Student: The target is a TPM domain-containing protein from Sphingomonas: MVDGASVLPPETKTMLETRLADVERQSKHQFVVVTVKSLGGHVIEDYSRTLLNSWGIGRKGYNDGVGLIVAPTERKVRIQVGYGLEKSLTDAEAGAIIEKDILPRFKAGDVPGGITAGSEAIIGEITQ

The starting design is an 87-residue minibinder: MSELERTLEELRKNLEASIAYVAKEGLKPENKEEIRKRARVLLKLSKELVENRDKMSPELAARADKVIDATDAHLNEIFPFVTIEYH

Co-folded model of the target and the binder:
């Protein structure tokens, strides 16, 4: 997990890092959470794709990586789902997680809560 | 030609076809289901090779690794996405 926008308290960051490591150990799926200070004028889809590809997120030949990418300055949130998980975490489910678990908390000024709730919802979809 | 060699060649052909399709038609909402259909075929073949890697000669495994790496790169380029702006 990378908190590049510095929006997570240290305790929250540590809890998420532990949680994500447990998910990878149990399911083999790699889930990363990233906050970025700036997209630098790039579209978040292209930024996320380039970032996750450069980090090699997902097992070779399985395409089973997932990313939660948050750009607070640009007010963008993306859940990027590898094709190996598209039946476990569909576009509709990812959209619902953003609308129900992430955005309400962000709008209330609770960015750490939104990231935590969104992460747990994603984990619920990819670990069954 | 072994069964795994045939699977590798099938993956190579489908990868080339998918790359050509995206280059011609683009990553557009109207093409989304066709792109996903092609991606499912690529993923099925790629997983077959990975799961049977221990049955390959070292030479075949090296060839398969290269095609699997190229397949991963292509699939990552055409990821489905959800973006919702908040305010």
């Amino acid at each position: 997990m990378v908190d590049g926008a510095s929006v997570l308290p240290p305790e929250t960051k540590t809890m998420l890092e532990t949680r994500l490591a447990d998910v990878e150990r149990q399911s083999k799926h790699q889930f990363v959470v990233v906050t970025v200070k700036s997209l630098g004028g790039h579209v978040i889809e292209d930024y996320s794709r380039t970032l996750l590809n450069s980090w090699g997120i997902g097992r070779k030949g399985y395409n089973d990586g997932v990313g939660l990418i948050v750009a607070p300055t640009e007010r963008k949130v993306r859940i990027q789902v590898g094709y190996g998980l598209e039946k476990s975490l569909t576009d509709a489910e990812a959209g619902a997680i953003i609308e129900k678990d992430i955005l309400p908390r962000f709008k209330a000024g609770d960015v750490p809560g939104g990231i935590t709730a969104g992460s747990e919802a994603i984990i619920g979809e990819i670990t069954q | 030609m072994s069964e795994l060699e045939r699977t590798l060649e099938e993956l190579r052909k489908n990868l080339e076809a998918s790359i050509a399709y995206v280059a011609k038609e683009g990553l557009k909402p109207e093409n989304k289901e066709e792109i996903r259909k092609r991606a499912r075929v690529l993923l099925k073949l790629s997983k077959e090779l990975v799961e049977n890697r221990d049955k390959m000669s070292p030479e075949l495994a090296a060839r398969a690794d290269k095609v699997i790496d190229a397949t991963d790169a292509h699939l990552n380029e055409i990821f489905p996405f959800v973006t919702i702006e908040y305010h």

Where do they meet?

Tutor: The binder's second and third helices lie against target loops carrying Lys60, Tyr62 and Tyr83. A binder loop then leads into a strand that runs beside the target strand containing Val77. All structures and binding effects here are predicted, not measured.

Student: Binder Asp72, in the third helix, hydrogen-bonds to the backbone of target Gly61. What does D72I do?

Tutor: It is predicted to be harmful, so the starting design remains the reference, our running best. The variant cannot be placed confidently on the target. Losing a polar contact may matter, since isoleucine's side chain cannot hydrogen-bond.

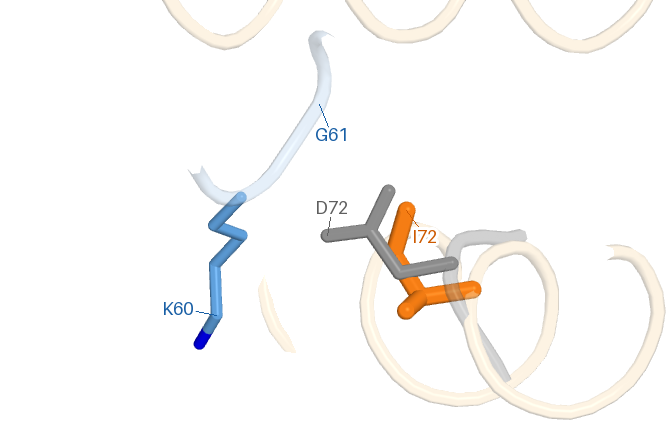
D72I, with the old side chain gray, the new one orange, and target Lys60 and Gly61 blue. The close-ups each come from a single predicted structure, whose polar contacts are dashed; the description keeps to bonds found in a majority of the models.

Student: In the binder's strand, Ile84 pairs its backbone with target Val77 and touches Ile98, Glu99 and Leu103. What about I84V?

Tutor: Predicted binding is improved, and this becomes the reference. Val84 only grazes target Val77 and Ile98, binder Ser46 settles against target Gly61, and binder Pro80 loses a hydrogen bond to target Arg78. These contacts don't explain the gain.

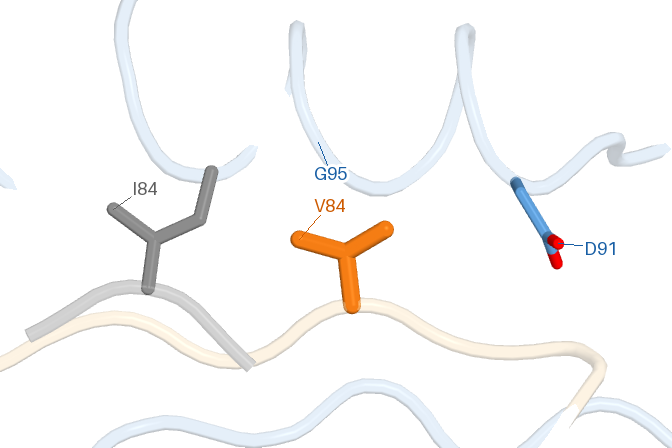
I84V, with the old binder laid onto the new pose, and target Asp91 and Gly95.

Student: Binder Phe79, in the loop, lies against target Gln80, Val81, Gly82 and Tyr83. How does F79P fare?

Tutor: It scores above the reference and is carried forward. Pro79 rests against target Arg49 and Gln80. Proline restricts the backbone, so it may hold the loop in a shape that suits this site.

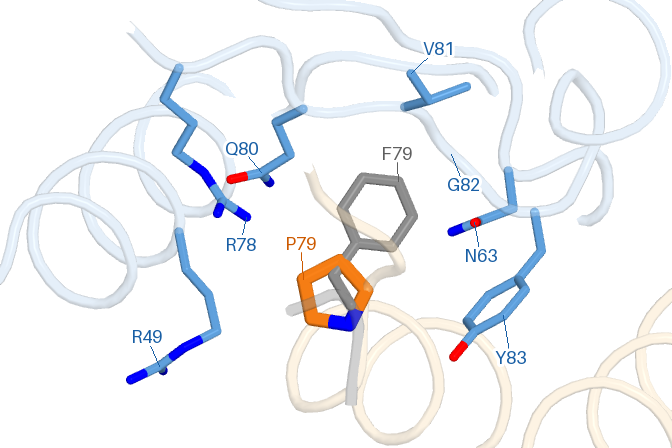
F79P among target Arg49, Gln80, Val81, Gly82 and Tyr83.

Student: Phe81 begins the binder's strand, touching target Glu45 and Arg78. And F81I?

Tutor: Predicted binding is essentially unchanged, so the reference stays. Ile81 just brushes target Arg78 and Asp91. Binder Pro80 regains its bond to Arg78, while binder Val82 loses its backbone pairing with target Ile79. The aromatic ring seems dispensable.

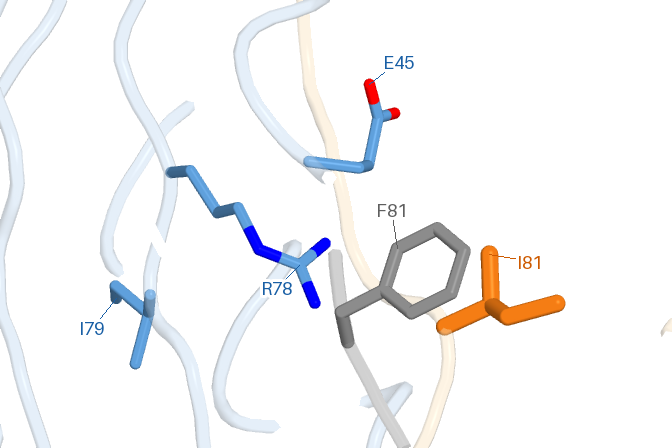
F81I beside target Glu45, Arg78 and Ile79.

Student: Suppose I78T and F81G come together. Binder Ile78, in the loop, touches target Tyr83 and bonds to it through the backbone, while Phe81 still meets target Glu45 and Arg78.

Tutor: The pair is computed to be strongly favorable and becomes the reference. Thr78 keeps the backbone bond and adds a side-chain hydrogen bond to Tyr83. Gly81 only skims the target strand, and binder Pro79 gains a backbone hydrogen bond to target Arg78. Threonine's hydroxyl may suit the tyrosine, and glycine may let the loop settle, but neither swap can be credited alone.

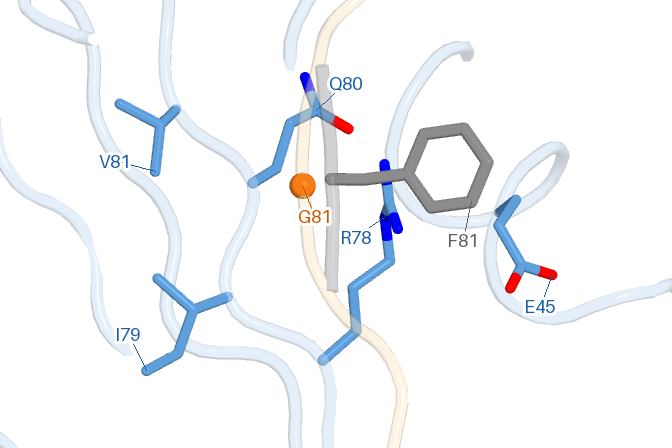
F81G with target Glu45, Arg78, Ile79, Gln80 and Val81.

Student: Binder Ser46, in the second helix, sits against target Gly61. What happens with S46A?

Tutor: The swap is predicted to be harmless, though it isn't kept. Alanine touches Gly61 too, suggesting that the hydroxyl is unnecessary.

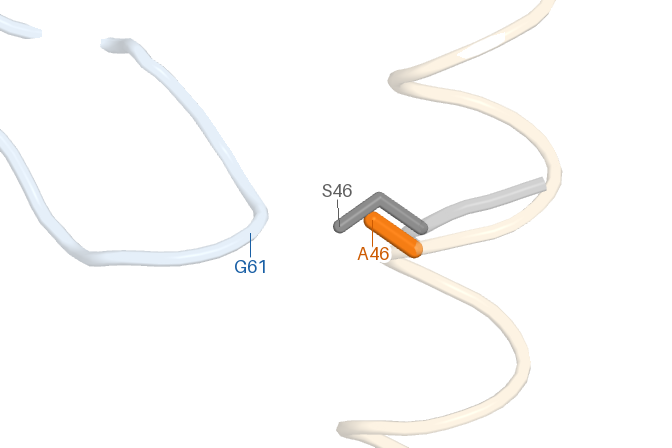
S46A next to target Gly61.

Student: Binder Ile68, in the third helix, hardly reaches that glycine. What about I68R?

Tutor: It scores about level with the reference, which stands. Arg68 contacts target Lys60 and Gly61, and binder Ser46 and Asp72 gain hydrogen bonds to Gly61. However, arginine brings positive charge close to Lys60, whose salt bridge with binder Asp69 disappears. The gains and losses may cancel.

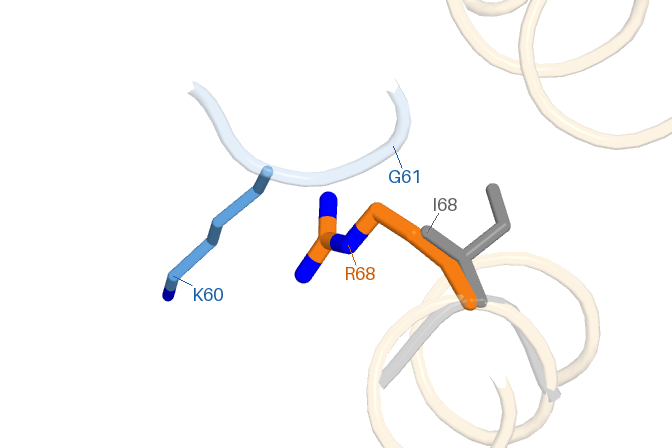
I68R with target Lys60 and Gly61.

Student: Binder Lys47, in the second helix, leans on target Tyr62. How does K47I compare?

Tutor: By the model, it is about as likely to bind, and Lys47 stays. Isoleucine also rests on the ring, so this contact probably depends on hydrocarbon surface, which both side chains offer, more than on charge.

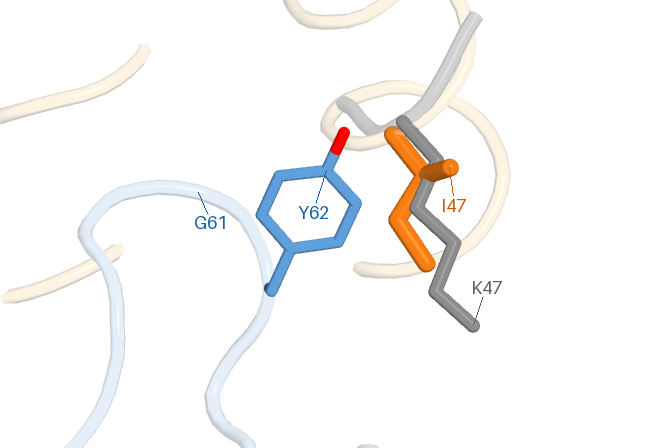
K47I near target Gly61 and Tyr62.

Student: Glu85, in the binder's strand, lies against target Lys76. What does E85T do?

Tutor: It is computed to be neutral and is not adopted. Thr85 keeps the contact and adds a hydrogen bond to Lys76. Such a bond may bring little when water can satisfy the same groups.

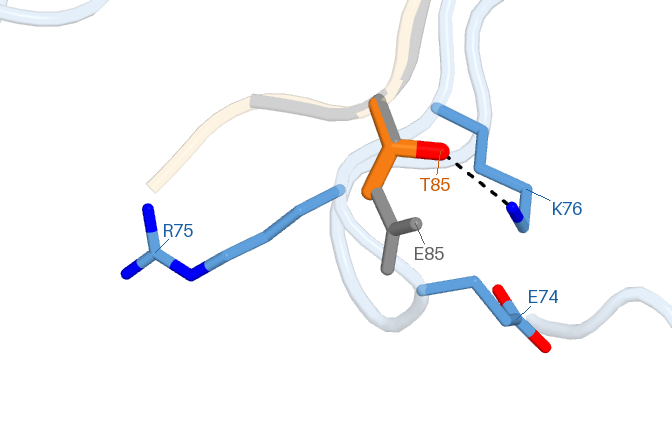
E85T alongside target Glu74, Arg75 and Lys76.

Student: What about G81E with V82D? Binder Gly81 skims the target strand and Asp91, while Val82 pairs with the backbone of target Ile79 and touches Asp91 and Ala94.

Tutor: Predicted binding is greatly reduced, so both are dropped. Glu81 makes only faint contact with target Arg78 and Asp91. Asp82 loses valine's packing and backbone pairing and puts negative charge beside Asp91, and binder Thr78 loses its side-chain bond to target Tyr83. Repulsion and a loosened strand are plausible causes, though the swaps can't be separated.

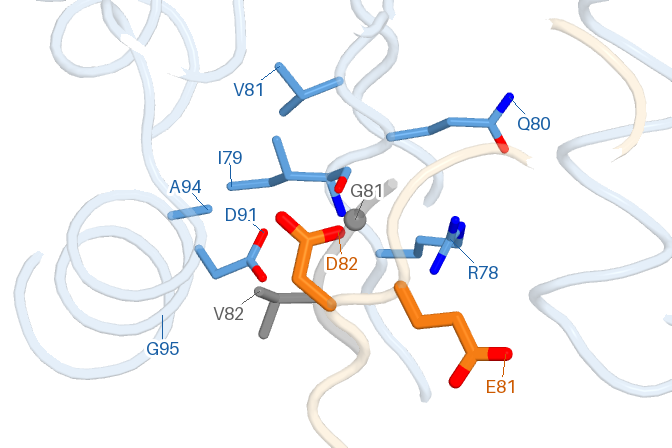
V82D and G81E with target Arg78, Ile79, Asp91 and Ala94.

Student: Binder Pro79 touches target Arg49 and Gln80 and bonds to Arg78. Binder Thr83 touches target Ile44 and hydrogen-bonds to Glu45 and Arg78. How do P79Y and T83F fare together?

Tutor: They score far below the reference, which is retained. Tyr79 makes only glancing contacts, and Phe83 keeps threonine's neighbors without its hydrogen bonds. The salt bridge from binder Glu77 to target Arg49 also goes. An altered loop, lost polar bonds or both could be responsible.

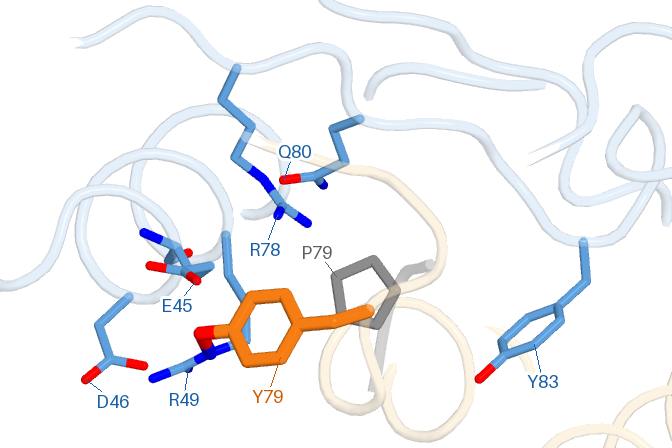
P79Y amid target Arg49, Arg78, Gln80 and Tyr83.

Student: Binder Lys32, in the second helix, forms a salt bridge with target Asp91. And K32Q?

Tutor: Predicted binding is about the same, and the reference holds. Gln32 has no lasting contact with the target. The bridge may be expendable because binder Arg36 also pairs with Asp91.

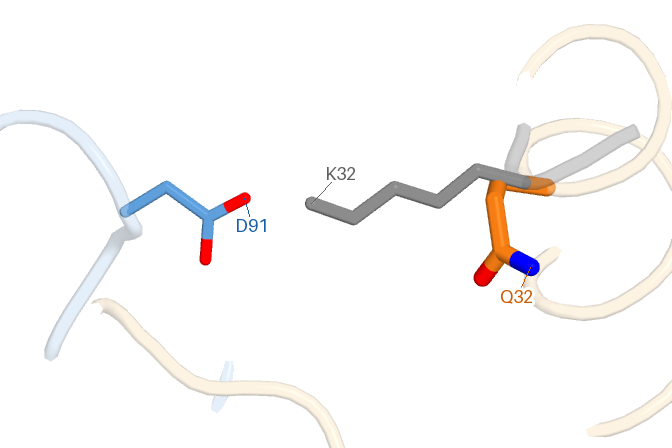
K32Q and target Asp91.

Student: In the current reference, binder Val84 pairs with the backbone of target Val77 and touches Ile98 and Leu103. What does V84L change?

Tutor: It is predicted to be harmless, with no gain, so valine remains. Leu84 keeps the pairing and the Ile98 contact, trading Leu103 for target Glu99. The site appears to accept either side chain, though that leaves isoleucine's earlier disadvantage unexplained.

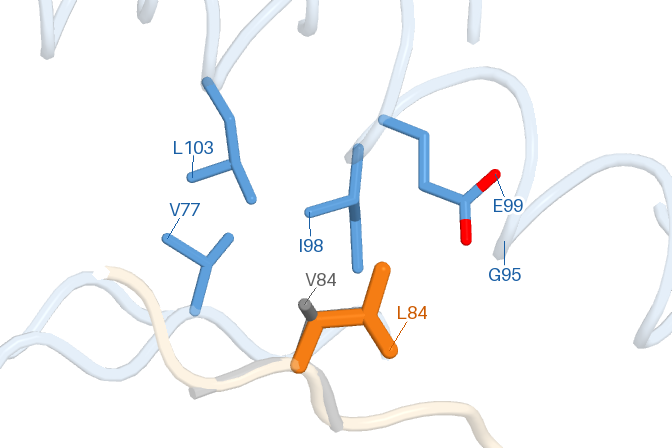
V84L with target Val77, Ile98, Glu99 and Leu103.

Student: Consider P80H with T83Q. Binder Pro80 makes backbone bonds to target Arg78 and Val81 and nestles against Val81 and Tyr83. Thr83 meets target Ile44, Glu45 and Arg78.

Tutor: This variant is less likely to bind, by the model, and is set aside. Both new residues keep those contacts, and His80 adds a hydrogen bond to target Glu86. Yet binder Pro79 loses its bond to target Arg78, and binder Tyr86 its contact with target Val77. Either larger side chain might be nudging the loop and strand out of position.

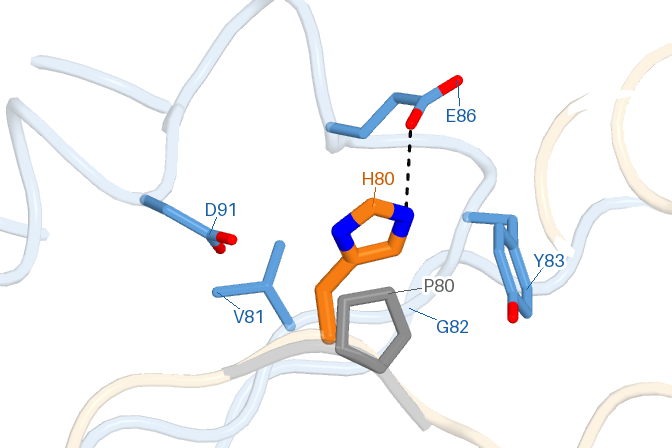
P80H beside target Val81, Tyr83 and Glu86.

Student: What if P79F alone restores the original residue, where binder Pro79 now meets target Arg49, Arg78 and Gln80?

Tutor: That is computed to be strongly unfavorable, so proline stays. Phe79 scarcely reaches Arg78, and binder Glu77 loses its salt bridge to target Arg49. This isolates position 79 and supports the idea that proline shapes the loop.

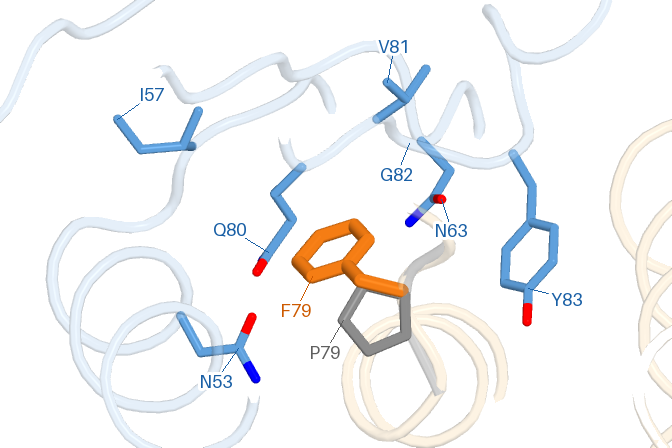
P79F with target Asn53, Asn63, Gln80 and Tyr83.

Student: Binder Leu43, in the second helix, touches target Tyr62, Asn63 and Tyr83, and Pro79 has the contacts just described. What about L43P with P79L?

Tutor: The pair is predicted to be very harmful and is discarded. Pro43 touches target Tyr83 and Gly84 but leaves Tyr62 and Asn63. Leu79 keeps target Arg78 and Gln80 but loses Arg49, as does binder Glu77. Proline may distort the helix while its removal relaxes the loop, but each swap's share is unknown.

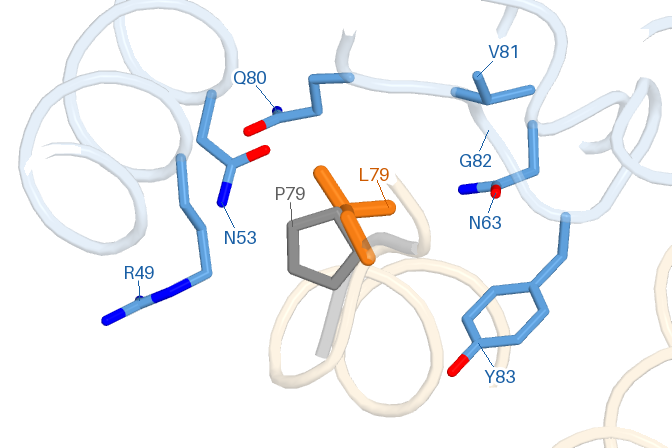
P79L among target Arg49, Asn63, Gln80 and Tyr83.

Student: Which design comes out best overall?

Tutor: The one carrying I78T, F79P, F81G and I84V: MSELERTLEELRKNLEASIAYVAKEGLKPENKEEIRKRARVLLKLSKELVENRDKMSPELAARADKVIDATDAHLNETPPGVTVEYH

It scores far above the start, and its interface is predicted with confidence.

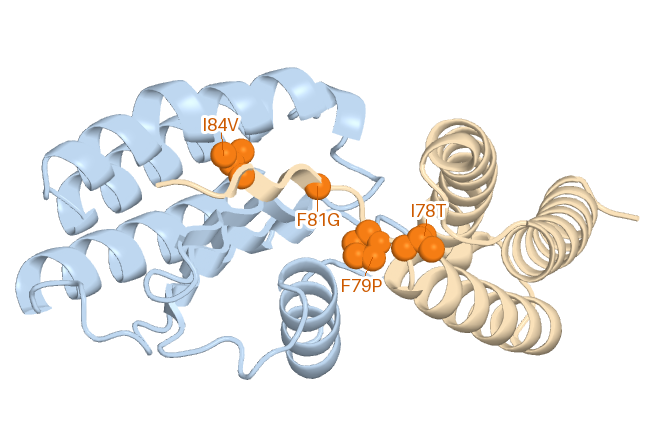
The whole final complex, with the target pale blue, the binder pale orange and side chains that differ from the start as orange spheres.

Student: So what does this target want from a binder?

Tutor: The predictions favor a well-shaped loop leading into a strand that pairs with the target's backbone. Binder Pro79 has the clearest support, with Thr78 and Gly81 favored as a pair, and Pro80 and Thr83 preferred to the larger pair tried. Along the strand, the favored design has nonpolar Val82 by target Ala94, hydrogen-bonding Thr83 by target Glu45 and Arg78, and valine at 84 against target Ile98, where leucine also serves.

Binder Leu43 and Leu75 cover target Tyr83, binder Arg36 bridges to target Glu86 and Asp91, and binder Tyr86 reaches target Leu103 and Phe106, although no variant tests these individually. Binder positions 32, 46, 47, 68 and 85 tolerate the swaps tried.

The predictions argue against isoleucine at binder position 72, phenylalanine and probably other bulky residues at 79, and an acidic pair at 81 and 82 near target Asp91. Proline at 43 and phenylalanine at 83 are suspect too, but each appears only alongside the loss of Pro79.